# Fitting an antibody to a charged face of 7,8-dihydroneopterin aldolase

A surface crowded with arginines and carboxylates poses a chemical problem: each charge that a binder covers loses water and needs a suitable partner in return. This largely helical site on 7,8-dihydroneopterin aldolase presented such a surface to an antibody Fv. All structures and binding outcomes here were computed, not measured.

Target sequence: MDRITLTGVTAVGHHGVFDFERREGQPFVVDAVLYLDFAKAAESDDVRDTAHYGEVAQRITEWISGEPLNLIEALAVRIADSLLSEFRLEAVDVTVHKPQAPIEVPFGDVAVSVHRTRSDRRRDNADRDSSDRDNGERPAQGEAA

Starting antibody: VH: QVQLQESGPGLVKPSETLSLTCTVSGGSISDREIHWVRQAPGKGLEWLGVIGPGGYPKYNTPFTSRLTISVDTSKNQFSLKLSSVTAADTAVYYCARLGLDGFDHWGQGTLVTVSS VL: EIVLTQSPDFQSVTPKEKVTITCRASQSVKNYLHWYQQKPDQSPKLLIKHASTLESGIPSRFSGSGSGTDFTLTINSLEAEDAATYYCQQDYSLPFTFGQGTKLEIK

Here is the predicted structure of the unmutated complex.
């Protein structure tokens, strides 16, 4: 499937669990791969027939600099779902880098990658609508602390 | 279960701004798409726009300069404003939720008449 | 913009007959095509999603078929309550579009 790749969309965000992260912020870097059929756009030479990558980059920046989240996993999924919906993509890969994460050992980078599809989005909507058999299951994200 | 309800003035004068609210009850919609669709009397359905997760709107091309769609997720409310209206904007206005595929929940609709 | 063209615009039908309504897209929408029923003074109601999947609570006399550009809604044994206007709609790409509608009346 055809794809558009955005690499290195960078902005200051306040994501994290520590007070200094929320107060001071740090740079986050986002890569995105947008899966869509752009054969018509290639013929028409019209930006309206494809995903406008300038708008996509702006939306990613708004997520990075927006409401703080605890986990970059949550940020990655929300960016992915936002892009799927707003640009009617078939699928998207989103990688969120947090190079200044407060890790006490020397490291180069930490990143989270997600792959989301229109099918994944539809399943999430259906699960939320039908019923909630939530009984306090311990998701893996609780292990991070 | 999720229910949608449109509200707003039923009569708007030409050149003024049509303003509607869609209130959602029976569930959270903070991560869902809400669309606006209208239907002129005796005519078909016309998609106006959407607001999705994160509050980013998209508009049908003819309405780009006149239409504003917004959301207040803390109140489960969505708003539509259409400026510079004419008699051609007389229609029943619906809010609708995009479900698994297609619009699986619709409000009851509210008629807005544009007349002097 | 993807134009959806329905046929016929109007049909007067006898109860128990089989009714076929077509929807043709100006370009492929894959299976991202849905069918709605709208009775007078009511909101549209989702019947068929993703070309052929029956929405929960819809009678089995309704079925959908097709993919790409050519789609069909079938009502196998028409009931009096099926008198309504029917719309196809695509959510493959923005802007979303509807067919012009097909009005069914009972003879």
């Amino acid at each position: 499937m055809d794809r558009i790749t955005l690499t290195g969309v960078t902005a200051v965000g306040h994501h994290g669990v520590f007070d200094f992260e929320r107060r001071e912020g740090q740079p986050f870097v986002v890569d995105a791969v947008l899966y869509l059929d752009f054969a018509k756009a290639a013929e028409s030479d019209d930006v309206r027939d494809t995903a406008h990558y300038g708008e996509v980059a702006q939306r990613i920046t708004e997520w990075i600099s927006g409401e703080p989240l605890n986990l970059i996993e949550a940020l990655a999924v929300r960016i992915a779902d936002s892009l799927l919906s707003e640009f009617r993509l078939e699928a998207v890969d989103v990688t969120v880098h947090k190079p200044q994460a407060p890790i006490e050992v020397p490291f180069g980078d930490v990143a989270v990658s997600v792959h989301r599809t229109r099918s994944d989005r539809r399943r999430d909507n259906a699960d939320r609508d039908s019923s909630d058999r939530d009984n306090g299951e311990r998701p893996a994200q609780g292990e991070a602390a | 279960q999720v229910q949608l309800q449109e509200s707003g003035p039923g009569l708007v004068k030409p050149s003024e701004t049509l303003s509607l609210t869609c209130t959602v009850s029976g569930g959270s919609i903070s991560d869902r798409e809400i669309h606006w669709v209208r239907q002129a009397p005796g005519k078909g359905l016309e998609w106006l726009g959407v607001i999705g997760p994160g509050g980013y709107p998209k508009y049908n091309t003819p309405f780009t300069s006149r239409l504003t769609i917004s959301v207040d997720t803390s109140k489960n409310q969505f708003s539509l404003k259409l400026s510079s209206v004419t008699a051609a904007d007389t229609a029943v206005y619906y809010c609708a939720r995009l479900g698994l595929d297609g619009f699986d929940h619709w409000g009851q609709g509210t008629l807005v008449t544009v007349s002097s | 913009e993807i134009v959806l063209t329905q046929s016929p615009d109007f049909q007067s039908v006898t109860p128990k007959e089989k009714v076929t309504i077509t929807c043709r897209a100006s370009q492929s929408v894959k299976n991202y095509l849905h069918w709605y029923q709208q009775k007078p003074d009511q909101s549209p109601k989702l019947l068929i999603k993703h070309a052929s999947t029956l929405e929960s609570g819809i009678p089995s006399r309704f079925s959908g078929s097709g993919s790409g550009t050519d789609f069909t809604l079938t009502i196998n044994s028409l009931e009096a309550e099926d008198a309504a206007t029917y719309y196809c709609q695509q959510d493959y790409s923005l802007p979303f579009t509807f067919g012009q509608g097909t009005k069914l009346e009972i003879k």

Numbering runs sequentially along each chain. Each trial was compared with the parent, the best design up to that point.

## 1. Heavy-chain Arg32Lys + Pro53Ile and light-chain Tyr92Trp + Ser93Thr

Heavy-chain Arg32 hydrogen-bonded to target Asn125 and formed a salt bridge with Asp129, close to the like charge of Arg128. The other three residues only grazed the target. The variant scored far below the parent. It could not be placed reliably, so no single substitution could be blamed.

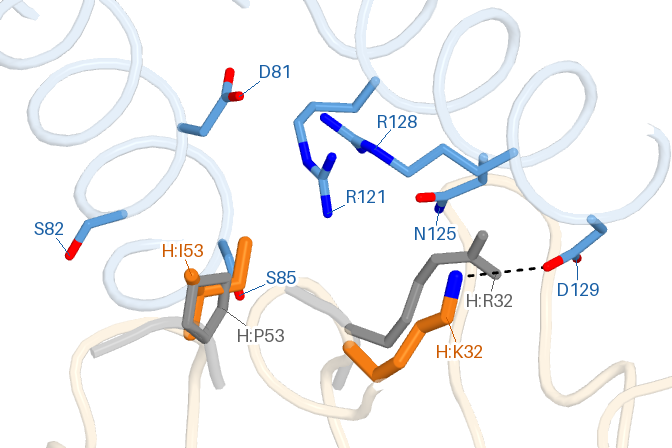
Heavy-chain Arg32Lys + Pro53Ile, with old side chains in gray, new ones in orange, and target residues including Ser85, Asn125 and Asp129 in blue. Each close-up shows one of several predicted models, with close polar atoms joined by dashes; some don't hold up in repeat predictions, and the text doesn't count them.

## 2. Heavy-chain Asp31Ile

The aspartate formed a salt bridge with target Arg128 and a backbone hydrogen bond to Arg121. Isoleucine was predicted to be strongly deleterious. No dependable complex emerged, plausibly because a hydrocarbon side chain left target Arg128 without its acidic partner.

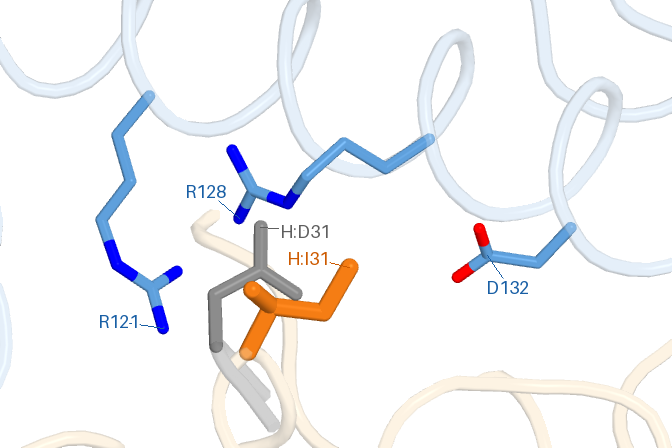
Heavy-chain Asp31Ile with target Arg121, Arg128 and Asp132.

## 3. Heavy-chain Pro53Asn

This CDR-H2 proline lightly brushed target Ser82, Ser85 and nearby residues. Asparagine gave a poorer predicted binder. Its placement was uncertain, but proline restricts the backbone and may have helped hold the loop in shape.

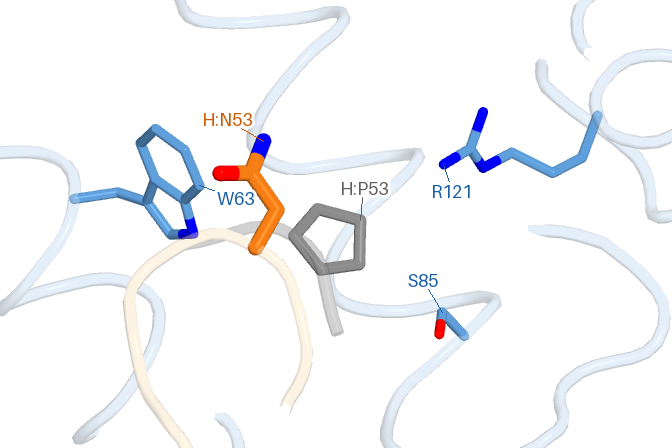
Heavy-chain Pro53Asn, overlaid on the parent's pose, with target Trp63, Ser85 and Arg121.

## 4. Heavy-chain Leu98Ser + Gly99Ser

Both CDR-H3 residues made marginal contact with target Asn125, and the leucine also with Arg88. The pair came out ahead in the prediction and was carried forward. Heavy-chain Ser99 hydrogen-bonded through its backbone to target Asn125, while its neighbour stayed peripheral. The loop may have settled more favorably, though neither serine was tested alone.

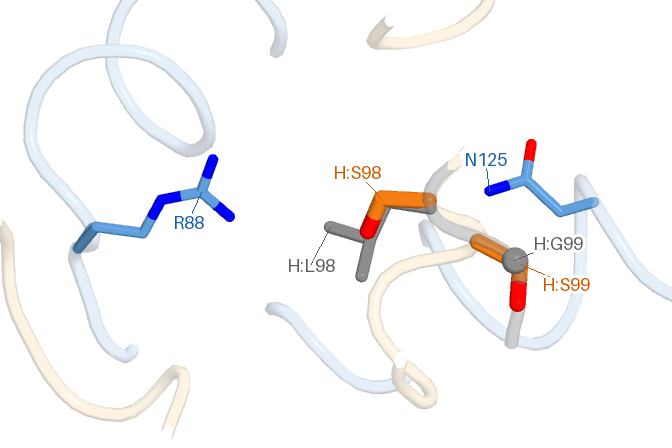
Heavy-chain Leu98Ser + Gly99Ser with target Arg88 and Asn125.

## 5. Heavy-chain Asp31Gly + Tyr56Leu + Ser98Asp and light-chain Tyr32Arg

Heavy-chain Asp31 paired with target Arg128, Tyr56 lay against target Arg59 and Glu86, and Ser98 skimmed target Asn125. Light-chain Tyr32 hydrogen-bonded to target Glu90 and leaned on Arg118. By the model, the variant was much less likely to bind. No convincing pose formed, perhaps because several separate contacts were disturbed together.

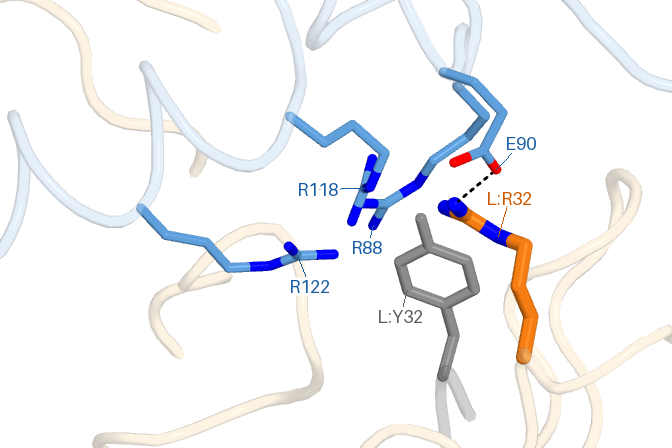
Light-chain Tyr32Arg with target Arg88, Glu90, Arg118 and Arg122.

## 6. Heavy-chain Arg32Gln + Tyr56Glu + Leu100Gln and light-chain Ser93Gln

Heavy-chain Arg32 paired with target Asp129, Tyr56 covered target Glu86, and Leu100 rested on target Arg121 and Arg122. Light-chain Ser93 scarcely reached target Arg88. This set fell far behind in the prediction and gave no reliable structure. Lost packing and a new carboxylate near target Glu86 were possible causes.

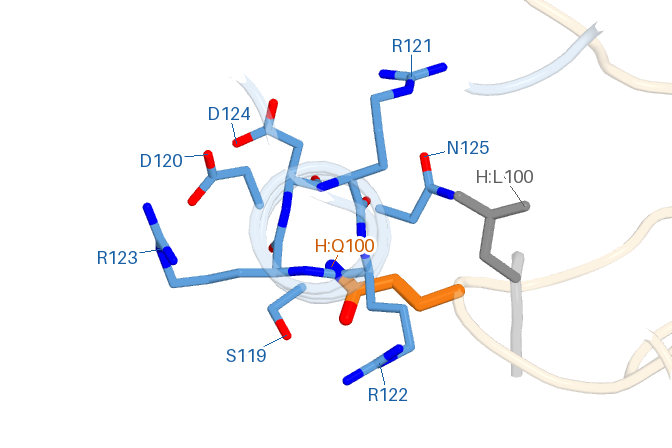
Heavy-chain Leu100Gln, overlaid on the parent's pose, with target Arg121, Arg122 and Asn125.

## 7. Heavy-chain Asp31Phe + Arg97Tyr + Ser99Thr and light-chain His50Asn

Heavy-chain Asp31 and Arg97 formed salt bridges with target Arg128 and Asp129, respectively. Heavy-chain Ser99 hydrogen-bonded to target Asn125, and light-chain His50 touched target Arg122. The variant scored below the parent. Both bridges and the bond to target Asn125 disappeared, which probably outweighed new hydrogen bonds to target Arg122.

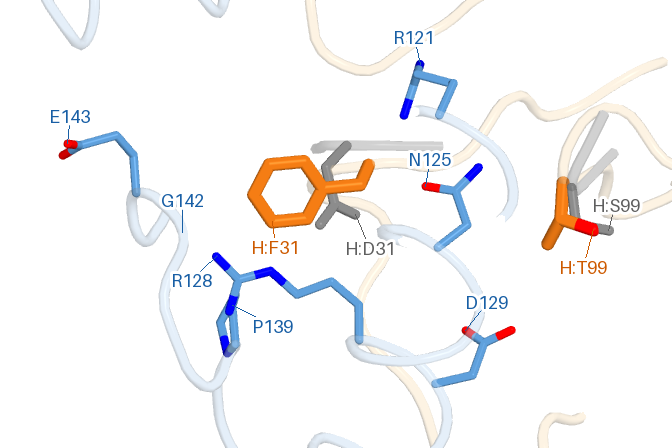
Heavy-chain Asp31Phe + Ser99Thr with target Arg121, Asn125 and Arg128.

## 8. Light-chain Ser93Trp

This small CDR-L3 residue made only glancing contact with target Arg88. Tryptophan gave a far better predicted binder, which became the parent. It nestled against target Leu36, Asp49, Thr50 and Arg88 and hydrogen-bonded to the backbone of Arg48. An indole offers a broad face and an NH donor, and both apparently suited these target loops.

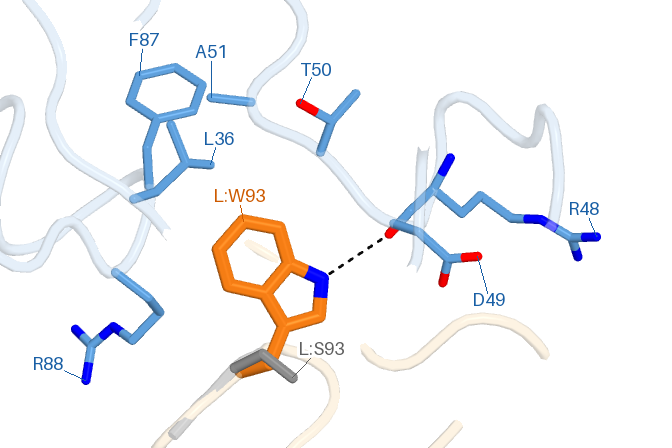
Light-chain Ser93Trp with target Leu36, Arg48, Asp49, Thr50 and Arg88.

## 9. Light-chain Tyr92Lys

The tyrosine's backbone hydrogen-bonded to target Arg118. Lysine was predicted to be strongly deleterious. It gained a salt bridge with target Glu90, but the backbone bond vanished and light-chain Trp93 lost touch with target Leu36. The new charge pair probably could not repay a less well seated loop.

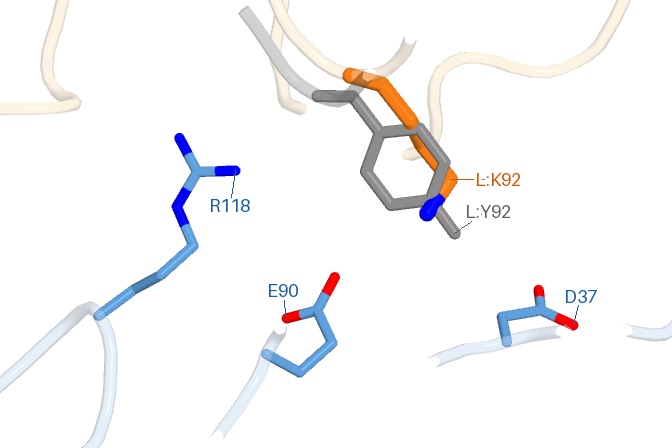
Light-chain Tyr92Lys with target Asp37, Glu90 and Arg118.

## 10. Heavy-chain Asp31Leu + Tyr56Phe + Asp101Lys and light-chain Tyr32Ala

Heavy-chain Asp31 and Asp101 paired with target Arg128 and Arg122, while heavy-chain Tyr56 and light-chain Tyr32 hydrogen-bonded to target Glu55 and Glu90, respectively. The result was a much poorer predicted binder with no trustworthy pose. Removing these polar partners and putting lysine near target Arg122 may both have contributed.

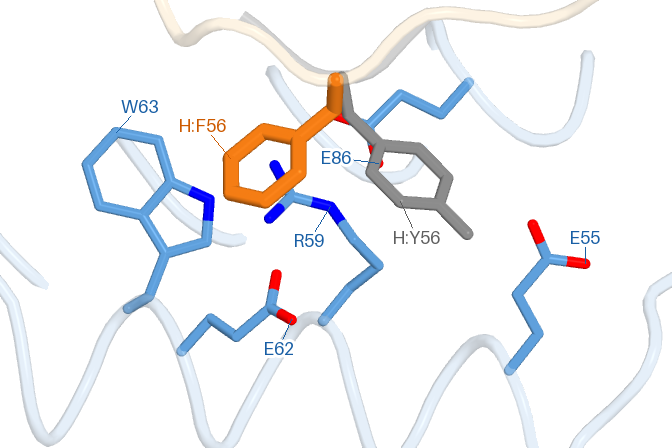
Heavy-chain Tyr56Phe, overlaid on the parent's pose, with target Glu55, Arg59 and Glu86.

## 11. Heavy-chain Arg32Tyr + Gly54Leu and light-chain Tyr92Lys + Trp93Thr

Heavy-chain Arg32 engaged target Asn125 and Asp129, and Gly54 grazed target Arg59 and Trp63. Light-chain Tyr92 bonded to target Arg118, and Trp93 lay against the target loops. The variant came out behind in the prediction. In a shifted pose, the leucine met target Arg59, Glu62 and Trp63, but the other three new residues made little or no contact, apparently a poor exchange.

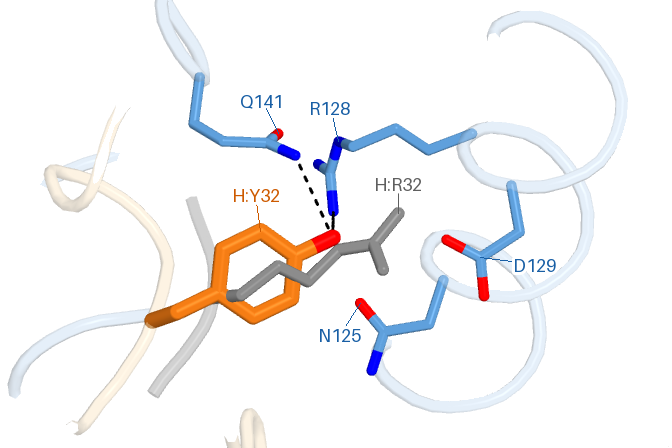
Heavy-chain Arg32Tyr with target Asn125, Arg128 and Asp129.

## 12. Heavy-chain Glu33Arg and light-chain Trp93Tyr

The glutamate hydrogen-bonded to target Ser85 and paired with Arg88, which the tryptophan also touched. This combination scored far below the parent and had no credible placement. Charge reversal beside target Arg88 was a likely cause, although the smaller aromatic ring may also have mattered.

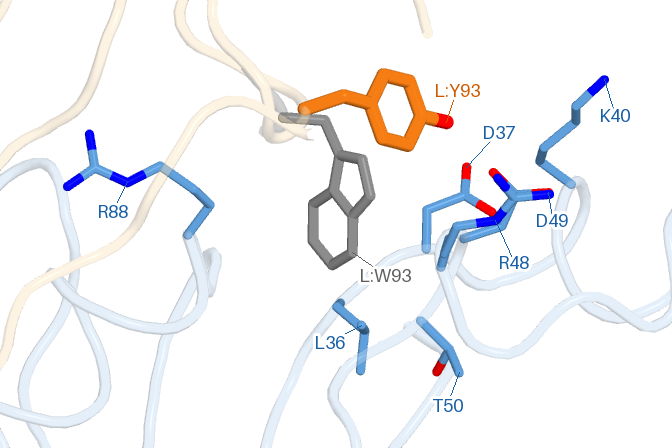
Light-chain Trp93Tyr, overlaid on the parent's pose, with target Leu36, Arg48 and Arg88.

## 13. Heavy-chain Arg32Lys + Ser99Gly and light-chain Tyr92Trp + Trp93Thr

Both heavy-chain residues hydrogen-bonded to target Asn125, while the light-chain pair held target Arg118 and the loops around Thr50. By the model, binding became far less likely. The geometry was unresolved, but losing the indole at light-chain position 93 plausibly contributed.

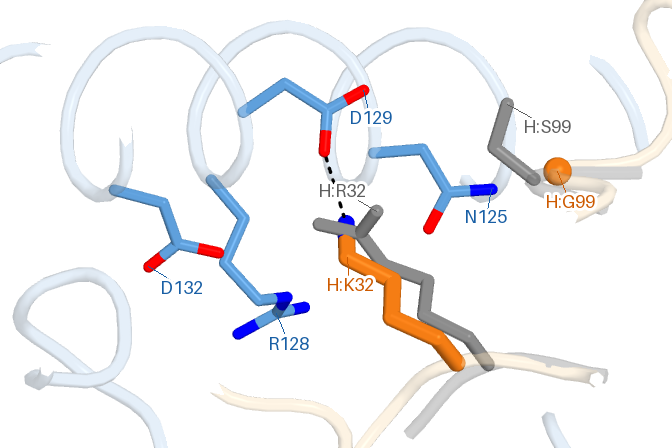
Heavy-chain Arg32Lys + Ser99Gly with target Asn125, Arg128 and Asp129.

## 14. Heavy-chain Tyr56Phe + Ser99Gly and light-chain Tyr92Trp + Trp93Thr

Heavy-chain Tyr56 hydrogen-bonded to target Glu55, and the other three residues made the contacts just described. The variant came out far behind in the prediction, without a settled pose. Suspicion fell on the three substitutions shared with trial 13, though none was isolated.

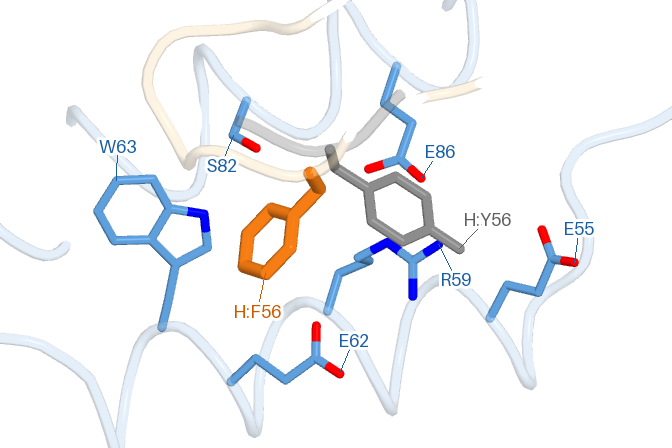
Heavy-chain Tyr56Phe with target Glu55, Arg59 and Glu86.

## 15. Heavy-chain Arg32Tyr

The arginine bonded to target Asn125 and Asp129 while sitting near Arg128. Tyrosine alone was predicted to be deleterious. It lay against target Asn125 and Arg128 and hydrogen-bonded to the latter, while heavy-chain Lys58 lost its bridge to target Glu55. Relieving repulsion apparently did not compensate for losing salt bridges without forming others.

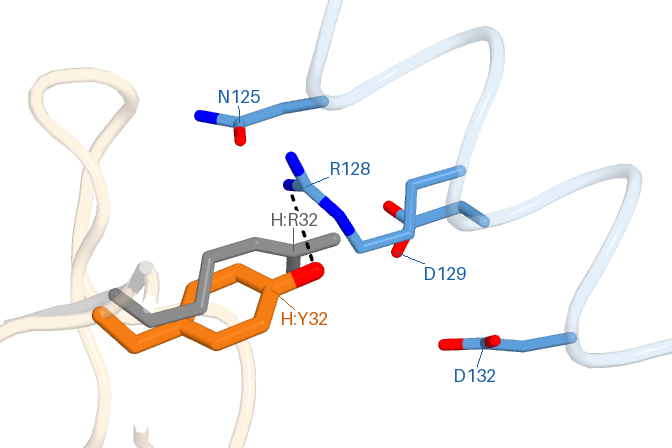
Heavy-chain Arg32Tyr with target Asn125, Arg128, Asp129 and Asp132.

## 16. Heavy-chain Arg32Tyr + Ser99Asn

Both original residues hydrogen-bonded to target Asn125. The pair scored below the parent. Tyrosine repeated its contacts from trial 15, and asparagine touched target Asn125 without the serine's backbone bond, seemingly doing too little to offset the tyrosine's cost.

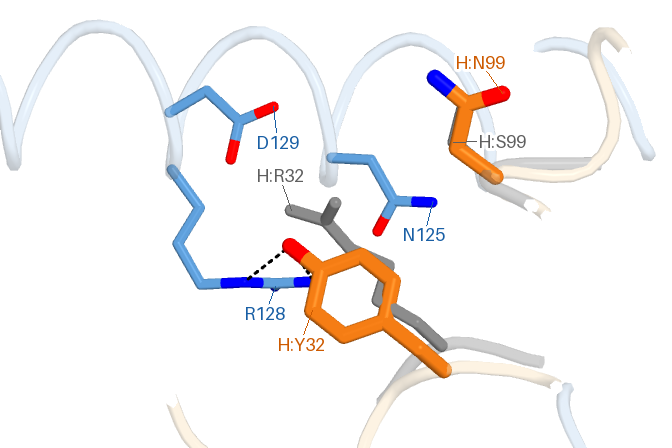
Heavy-chain Arg32Tyr + Ser99Asn with target Asn125, Arg128 and Asp129.

## 17. Heavy-chain Arg32Glu + Ile34Trp + Pro57Thr + Asp101Glu

The arginine paired with target Asp129 beside Arg128, and the aspartate with target Arg122. The isoleucine and proline had no lasting target contact. This variant was a better predicted binder and was kept.

Heavy-chain Glu32 bridged target Arg121 and Arg128, taking over the latter from heavy-chain Asp31. Heavy-chain Glu101 retained the bridge to target Arg122, and the other two new residues stayed off the interface. Turning repulsion into attraction was a plausible explanation, but the four substitutions were only tested together.

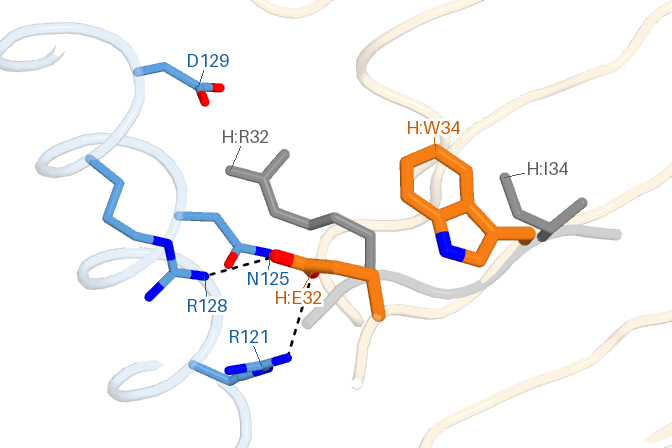
Heavy-chain Arg32Glu + Ile34Trp with target Arg121, Asn125, Arg128 and Asp129.

## What the predictions favor

The best design came from trial 17 and scored far above the start, with a confidently modelled interface. It carried heavy-chain Arg32Glu + Ile34Trp + Pro57Thr + Leu98Ser + Gly99Ser + Asp101Glu and light-chain Ser93Trp.

Final antibody: VH: QVQLQESGPGLVKPSETLSLTCTVSGGSISDEEWHWVRQAPGKGLEWLGVIGPGGYTKYNTPFTSRLTISVDTSKNQFSLKLSSVTAADTAVYYCARSSLEGFDHWGQGTLVTVSS VL: EIVLTQSPDFQSVTPKEKVTITCRASQSVKNYLHWYQQKPDQSPKLLIKHASTLESGIPSRFSGSGSGTDFTLTINSLEAEDAATYYCQQDYWLPFTFGQGTKLEIK

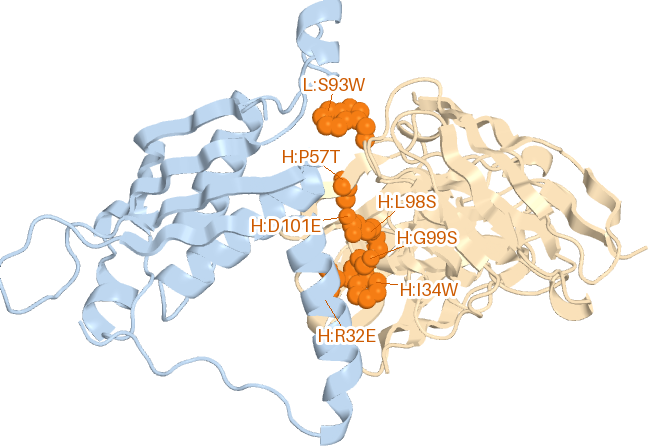
The final complex, with the target pale blue, the antibody pale orange, and side chains that differ from the start as orange spheres.

The predictions favor carboxylates facing the target's arginines: heavy-chain position 31 or 32 for Arg128, heavy-chain 33 for Arg88, heavy-chain 101 for Arg122, and light-chain 91 for Arg118. Basic side chains fit opposite acids, with heavy-chain Arg97 at target Asp129 and light-chain Lys30 at target Asp37.

The clearest single gain is tryptophan at light-chain 93, against the target loops, and tyrosine is preferred to lysine beside it at 92. Heavy-chain Pro53, Tyr56 and Leu100 and light-chain Tyr32 supply further ring and aliphatic packing, though only the proline was tested alone. Serines at heavy-chain 98 and 99 are favored as a pair.

The predictions argue against leaving target Arg128 without an acid, making the arginines' acidic partners basic, shrinking light-chain Trp93, or gaining a salt bridge at the expense of the surrounding loop's fit.